The target was a RelE family toxin, the toxic half of a toxin-antitoxin system, from Bacteroidota.

Target sequence: MKVKWAHKAKIDYVDTLSYWKDRNGSTLYPQKIDTAVLKLEKEIAANPYFLAKYNNNLNLYRRSLMRGKYYLYYHIDEYNGVITIARFRSARQIPL

The starting design, a 90-residue minibinder: MLNFSFFSRRSIERFLFFIKIFIQFYERLGDFDDDDFASILKQLKNFADNTSGKEKDALRFLYDQFEKARYGSPEERKEIIKKISDFLKQ

Predicted starting complex, target first:
């Protein structure tokens, strides 16, 4: 399926990478995040329901990356063959 | 209370990195909407208005290119985004 990103998700992602680059003075951790996101994006495109949790209130699927440090939230439009990444979030605000 | 409008070199570099990552979405996915352009242009204007020297010139160049891309044809947009990407890789 084709993957696209909503504006809000792009901002979420770029803000996160920019924050870590600025804080660390290095692109090493941003690159680690980027590598993990690209891998997960390909997995979602190939098998969008696999390992996904569904949130009924948001009408979005969720998958984690980097051992639960981040989440991708996405919508699946099977009719048009499109997956839209709606949010990219840190797990720090999720209770353990 | 002092209201500083100064943008340090570090802040500008963080913002240029922000734009660079945003452009990578376009290059990989071919996907920009009007909200993407509006967000980038708003920040470019803010940084350019509060910066001087070579950095101001670079930010004004990027502003002009993103504005042209926003209102350009699909073909013009692709060419302009590539120009911006090449500019940012230096």
């Amino acid at each position: 399926m084709k993957v696209k990103w909503a504006h809000k998700a792009k901002i979420d992602y770029v803000d996160t990478l920019s924050y870590w680059k600025d804080r660390n003075g290095s692109t090493l951790y941003p690159q680690k995040i980027d590598t993990a996101v690209l891998k997960l994006e390909k997995e979602i495109a190939a098998n969008p329901y696999f390992l996904a949790k569904y949130n009924n209130n948001l009408n979005l699927y969720r998958r984690s990356l980097m051992r639960g440090k981040y989440y991708l939230y996405y919508h699946i439009d099977e009719y048009n063959g499109v997956i839209t990444i709606a949010r990219f979030r840190s797990a720090r605000q999720i209770p353990l | 209370m002092l209201n500083f409008s100064f943008f340090s070199r570090r802040s500008i570099e963080r913002f240029l990195f922000f734009i660079k990552i945003f452009i990578q979405f376009y290059e990989r996915l071919g996907d920009f909407d009007d909200d993407d352009f509006a967000s980038i242009l708003k920040q470019l204007k803010n940084f350019a208005d509060n910066t001087s020297g070579k950095e101001k010139d670079a930010l004004r160049f990027l502003y002009d290119q993103f504005e042209k891309a926003r209102y350009g044809s699909p073909e013009e947009r692709k060419e302009i985004i590539k120009k911006i990407s090449d500019f940012l890789k230096q």

The site ran along a target helix from H7 to R23, taking in the strand at V3 to W5 and nearby T27, P30, L38 and E41. The binder's first helix lay against it, with a loop and the start of the second helix near the target's H7 and K10.

All structures and outcomes here were computed, and none was confirmed by experiment. Each mutant was made from the baseline, the best design up to that point, and compared with it. Mutations always refer to the binder.

## Mutant 1: F17N

The binder bearing F17N was predicted to engage the target less tightly than the baseline. F17, in the first helix, had spread across the target's L17, S18, K21 and T27. Asparagine kept only K21, to which it also made a hydrogen bond. That bond apparently could not replace the ring's broad coverage, and the mutation was dropped.

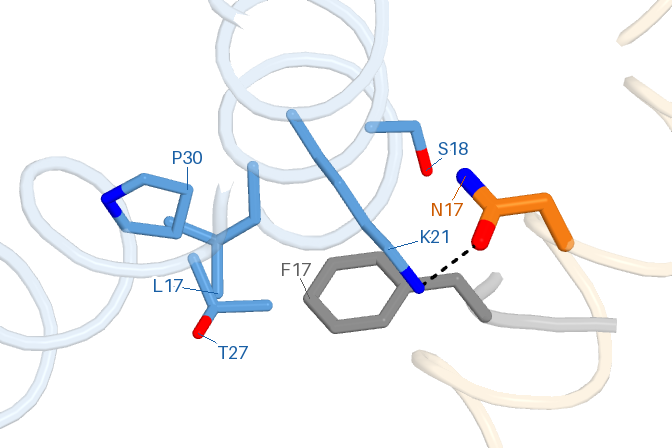
F17N beside the target's L17, S18, K21, T27 and P30, with the old side chain gray, the new one orange and target residues blue. Here and below, any dashes link polar atoms that lie close in one sampled model; the text goes by what most predictions agree on, which may be fewer bonds.

## Mutant 2: F22S and D35F

When F22S and D35F were introduced, predicted binding declined sharply. F22, in the first helix, had rested on the target's K10, I11 and V14, whereas serine found no lasting contact. In the second helix, F35 lay against the target's H7 as aspartate had. The lost ring was the likelier culprit, though the pair could not separate the two effects.

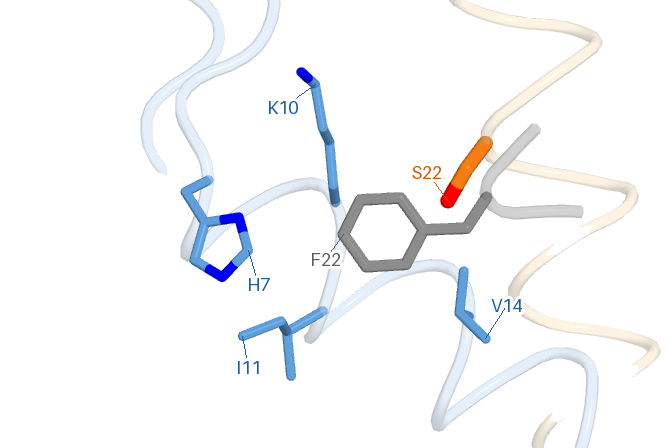
F22S with the target's H7, K10, I11 and V14.

## Mutant 3: R10F and L29M

Predicted affinity for the R10F and L29M mutant went down. R10 had held the target's D22 through a salt bridge and a backbone hydrogen bond, while phenylalanine merely grazed the target's D15 and S18. At the helix's other end, M29 kept leucine's contact with the target's W5 and added K4. The binder's R14 also switched its salt bridge from D22 to D15, so losing the charge pairing at D22 may have outweighed the gains.

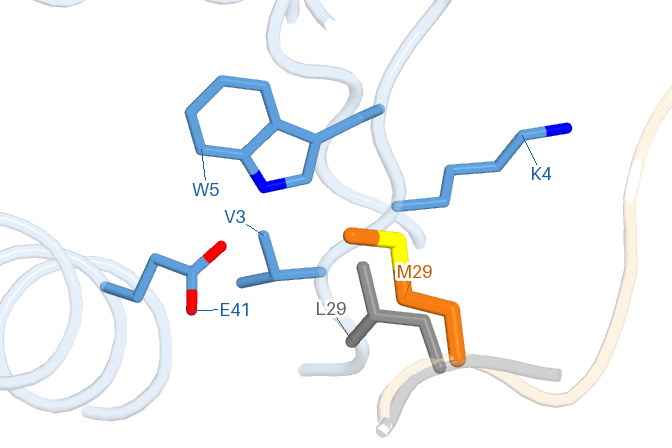
L29M with the target's V3, K4, W5 and E41.

## Mutant 4: F25M and D33P

With F25M and D33P, the modelled hold on the target became much looser. F25, in the first helix, had nestled against the target's W5, K10 and Y13, while D33, in the loop, only brushed the target's H7. The mutant could not be placed reliably. Either losing the ring or stiffening the loop with proline might have been responsible.

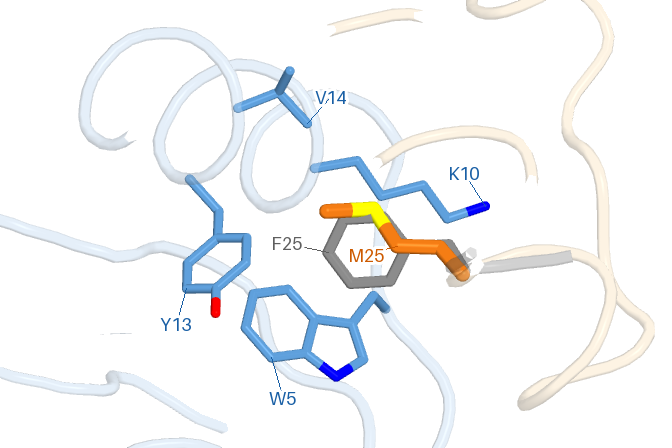
F25M laid onto the earlier design's pose, with the target's W5, K10, Y13 and V14.

## Mutant 5: F22I

Introducing F22I greatly lowered predicted affinity and left the binding orientation uncertain. Isoleucine is hydrophobic too, but it is shorter and branches close to the backbone. It probably could not cover the target's I11, V14 and the hydrocarbon stem of K10 as the flat ring had.

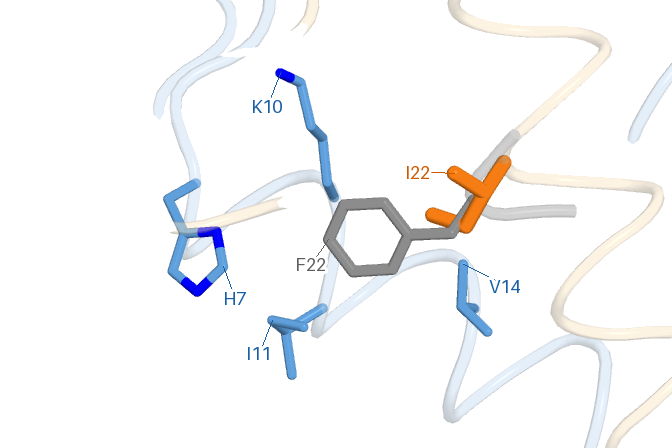
F22I with the target's H7, K10, I11 and V14.

## Mutant 6: F4Y

The calculations indicated that F4Y favored complex formation. Neither phenylalanine nor tyrosine, in the binder's N-terminal loop, made a persistent target contact. Elsewhere, the binder's R10 gained packing against the target's D22 but lost its hydrogen bond to that residue's backbone. The contacts did not explain the improvement. F4Y was carried forward as the new baseline.

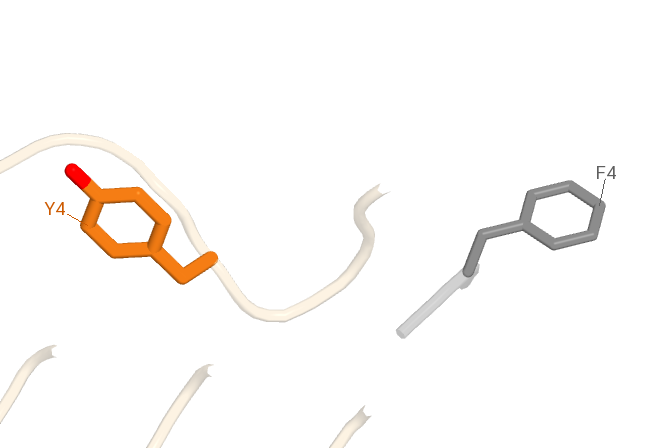
F4Y, with the old binder laid onto the new pose and no target residue close enough to be drawn.

## Mutant 7: S39L

The binder bearing S39L was expected to engage the target less tightly than the baseline. In the second helix, serine had scarcely reached the target's H7 and I11, and leucine settled against both. However, the binder's R10 lost its salt bridge to the target's D22, and F17 lost touch with the target's T27. A local gain may have been paid for farther along the interface, and the baseline stayed.

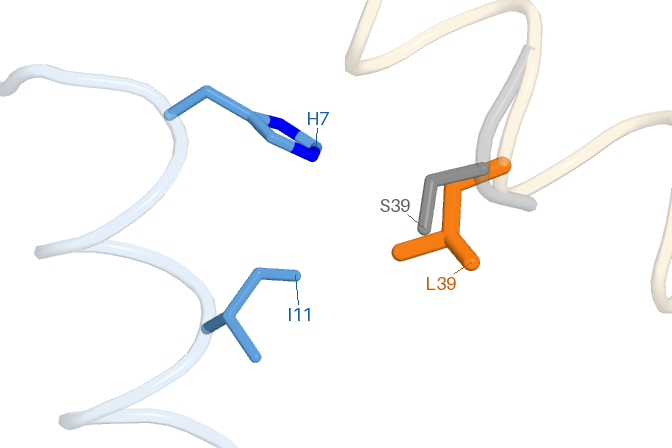
S39L with the target's H7 and I11.

## Mutant 8: F17H

When F17H was introduced, modelled binding fell steeply. Histidine kept the target's S18 and K21 but gave up L17 and T27, and the binder's R10 lost its salt bridge and packing with the target's D22. A smaller, more polar ring seemed a poor substitute on this partly hydrophobic patch.

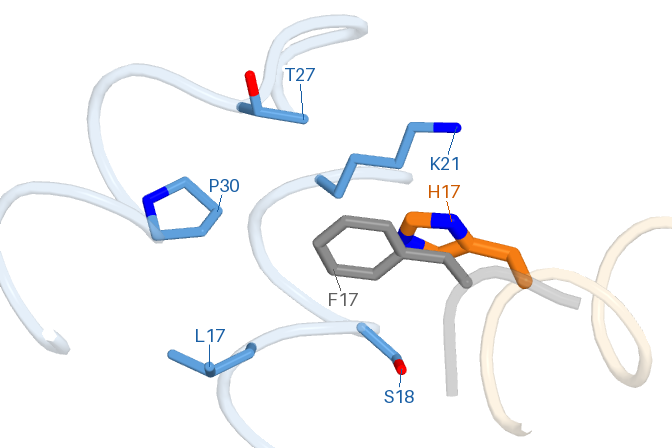
F17H with the target's L17, S18, K21, T27 and P30.

## Mutant 9: D35P and S39N

Predicted affinity for the D35P and S39N mutant went far down. Both positions, in the second helix, lost touch with the target: D35 had leaned on H7, and S39 had skimmed H7 and I11. The binder's D34 gained a salt bridge to the target's K10, but F22 slipped off the target's I11 and F17 off T27. Proline may have reshaped the start of the helix, though neither mutation was tested alone.

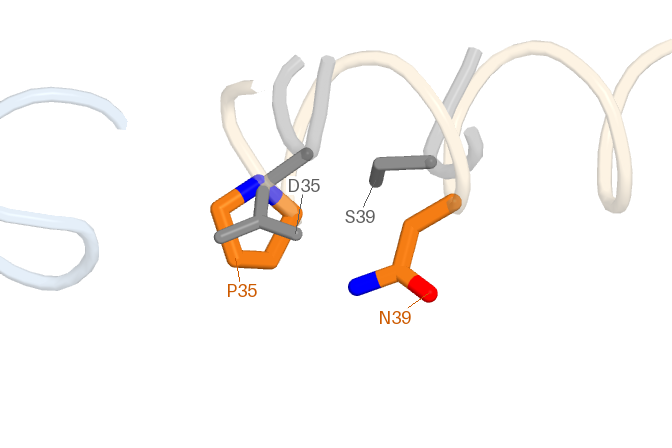
D35P and S39N, with the old binder laid onto the new pose and no target residue close enough to be drawn.

## Mutant 10: F25Q and S39Y

With F25Q and S39Y, the computed hold on the target loosened. Glutamine gave up the ring's packing on the target's W5, K10 and Y13 for a hydrogen bond to the target's D34. Tyrosine lay against the target's H7 and I11, and the binder's L29 gained a backbone hydrogen bond with W5. These additions may have cushioned the loss of the ring, but the pair was discarded.

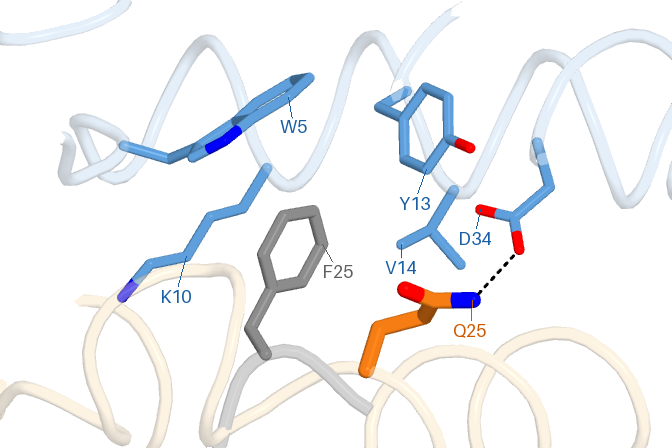
F25Q with the target's W5, K10, Y13, V14 and D34.

## Mutant 11: F22D and F25L

Introducing F22D and F25L lowered predicted affinity drastically, and no trustworthy arrangement of the complex emerged. The pair removed both rings flanking the target's K10, placing a charge by the target's hydrophobic I11 and V14 and a smaller side chain by W5 and Y13. Either could have done the damage.

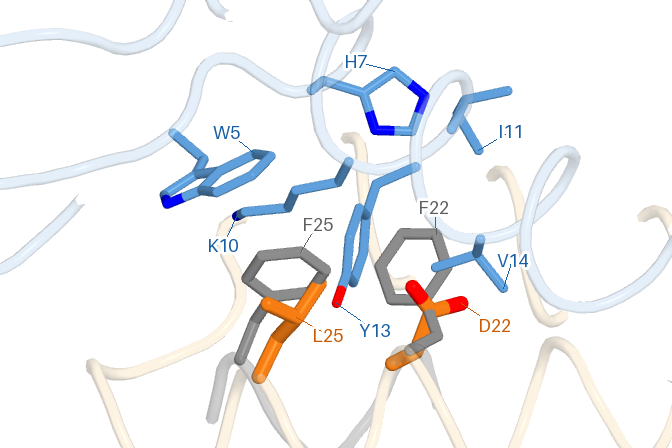
F25L and F22D laid onto the earlier design's pose, with the target's W5, H7, K10, I11, Y13 and V14.

## Mutant 12: I21N

The calculations indicated that I21N favored complex formation. Isoleucine, in the first helix, had touched the target's Y13, V14 and L17, and asparagine kept V14 and L17. The binder's R10 also regained its hydrogen bond to the backbone of the target's D22. A slight resettling of the helix might have helped, since the local contacts offered no clear reason. I21N joined F4Y in the baseline.

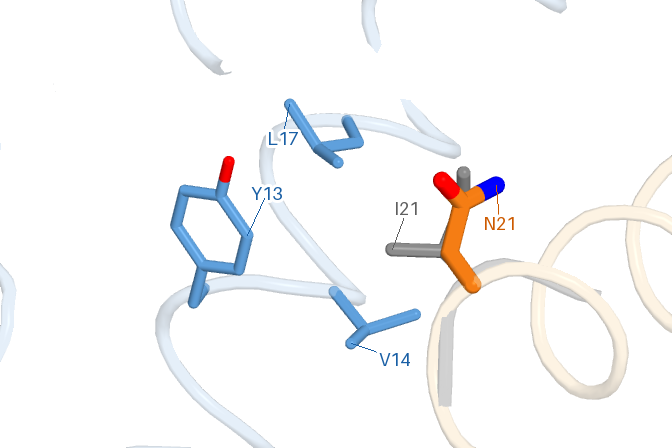
I21N with the target's Y13, V14 and L17.

## Mutant 13: L29F

The binder bearing L29F was predicted to engage the target less tightly than the baseline. Leucine by now only skirted the target's V3, W5 and E41, and phenylalanine pressed against W5. Meanwhile, the binder's R28 lost contact with the target's L38, and D31 lost both its packing on the target's K4 and its hydrogen bond to the W5 backbone. The extra bulk probably displaced these neighbors.

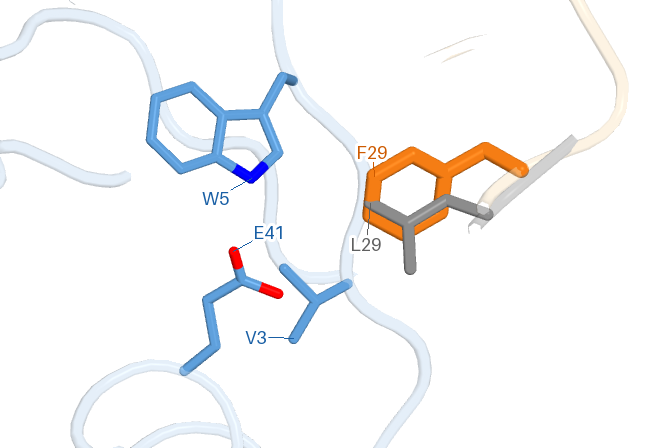
L29F with the target's V3, W5 and E41.

## Mutant 14: F17I

When F17I was introduced, predicted binding declined severely. Isoleucine abandoned the target's L17, S18, K21 and T27 and just grazed D22. The whole binder shifted, and its R10 lost packing and a hydrogen bond at D22. Together with the asparagine and histidine mutants, this suggested that position 17 needed both breadth and hydrophobicity.

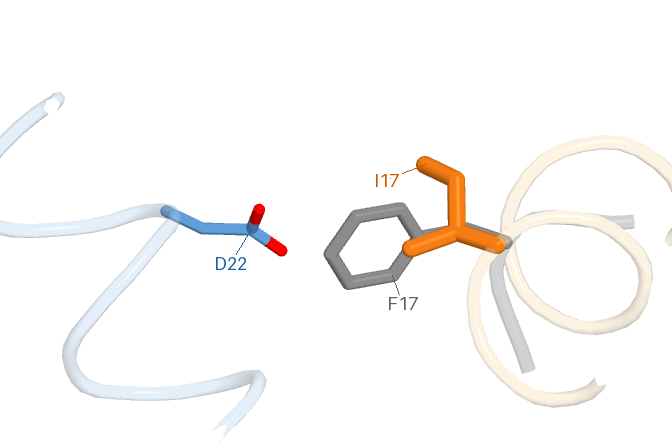
F17I with the target's D22, the old binder laid onto the new pose.

## Mutant 15: F25N

Predicted affinity for the F25N mutant dropped a long way, leaving no dependable model of the complex. This mutation isolated position 25. A short polar amide presumably could not stand in for a ring lying against the target's aromatic W5 and Y13 and the stem of K10.

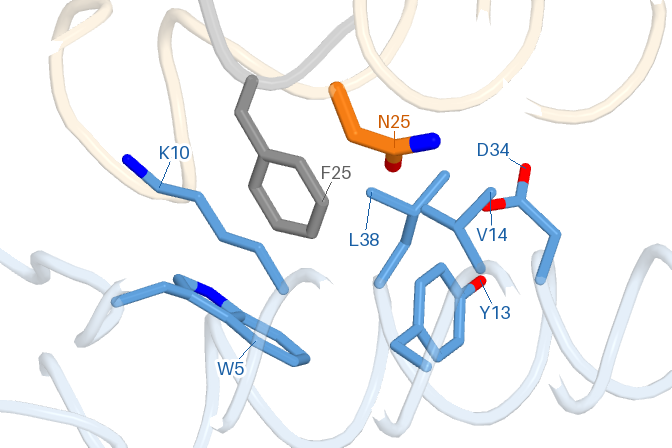
F25N laid onto the earlier design's pose, with the target's W5, K10, Y13, V14, D34 and L38.

## Mutant 16: F22V

With F22V, the modelled hold on the target was far looser, and the binder's position was again uncertain. Valine is smaller still than isoleucine and likely left the target's K10, I11 and V14 poorly covered. Hydrophobicity without the ring's reach appeared insufficient here.

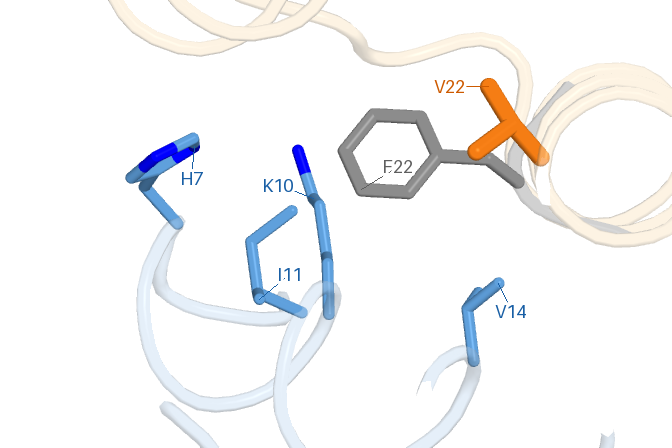
F22V with the target's H7, K10, I11 and V14.

## Mutant 17: R14I and S39L

Introducing R14I and S39L raised predicted affinity. R14, in the first helix, had lain on the target's S18, Y19 and D22, forming a salt bridge with D22. Isoleucine gave up the bridge and packed against S18, K21 and D22, while L39 again met the target's H7 and I11. The binder's F17 also reached the target's P30, and M1 gained a backbone hydrogen bond to the target's D15.

Better packing may have outweighed the lost bridge. S39L alone had hurt an earlier baseline, but R14I was never tried alone, so neither could take sole credit. Both were kept.

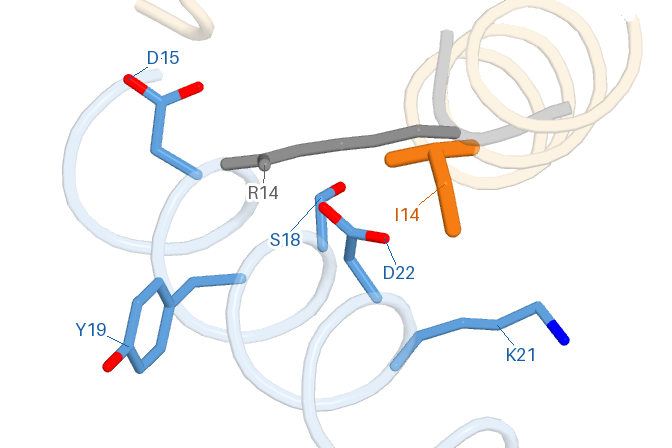
R14I with the target's D15, S18, Y19, K21 and D22.

## What the predictions favored

The best design carried F4Y, R14I, I21N and S39L. It was predicted to bind far better than the starting design, with a confidently modelled interface.

Final sequence: MLNYSFFSRRSIEIFLFFIKNFIQFYERLGDFDDDDFALILKQLKNFADNTSGKEKDALRFLYDQFEKARYGSPEERKEIIKKISDFLKQ

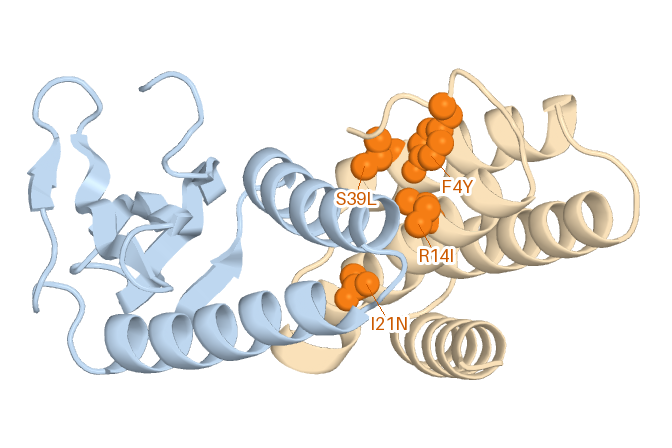
The final complex, with the target pale blue, the binder pale orange and side chains that differ from the start as orange spheres.

Above all, the predictions favored phenylalanines along the binder's first helix: F17 over the target's L17, S18, K21 and T27, F22 on K10, I11 and V14, and F25 against W5, K10 and Y13. Every mutant that replaced one of these rings fared worse, whether the substitute was polar or aliphatic.

Charged side chains framed that core. The binder's R10 paired with the target's D22, R28 with E41, and D31 and D36 with K10, although these were not tested individually. Other positions had more latitude: the predictions favored asparagine at 21, tyrosine at 4 for no evident reason, and isoleucine at 14 together with leucine at 39.

They argued against shrinking the core rings, adding a ring at 29 and, less certainly, placing proline at 33 or 35. They also warned against judging a side chain by its own new contacts, since local gains often came with losses elsewhere on the target.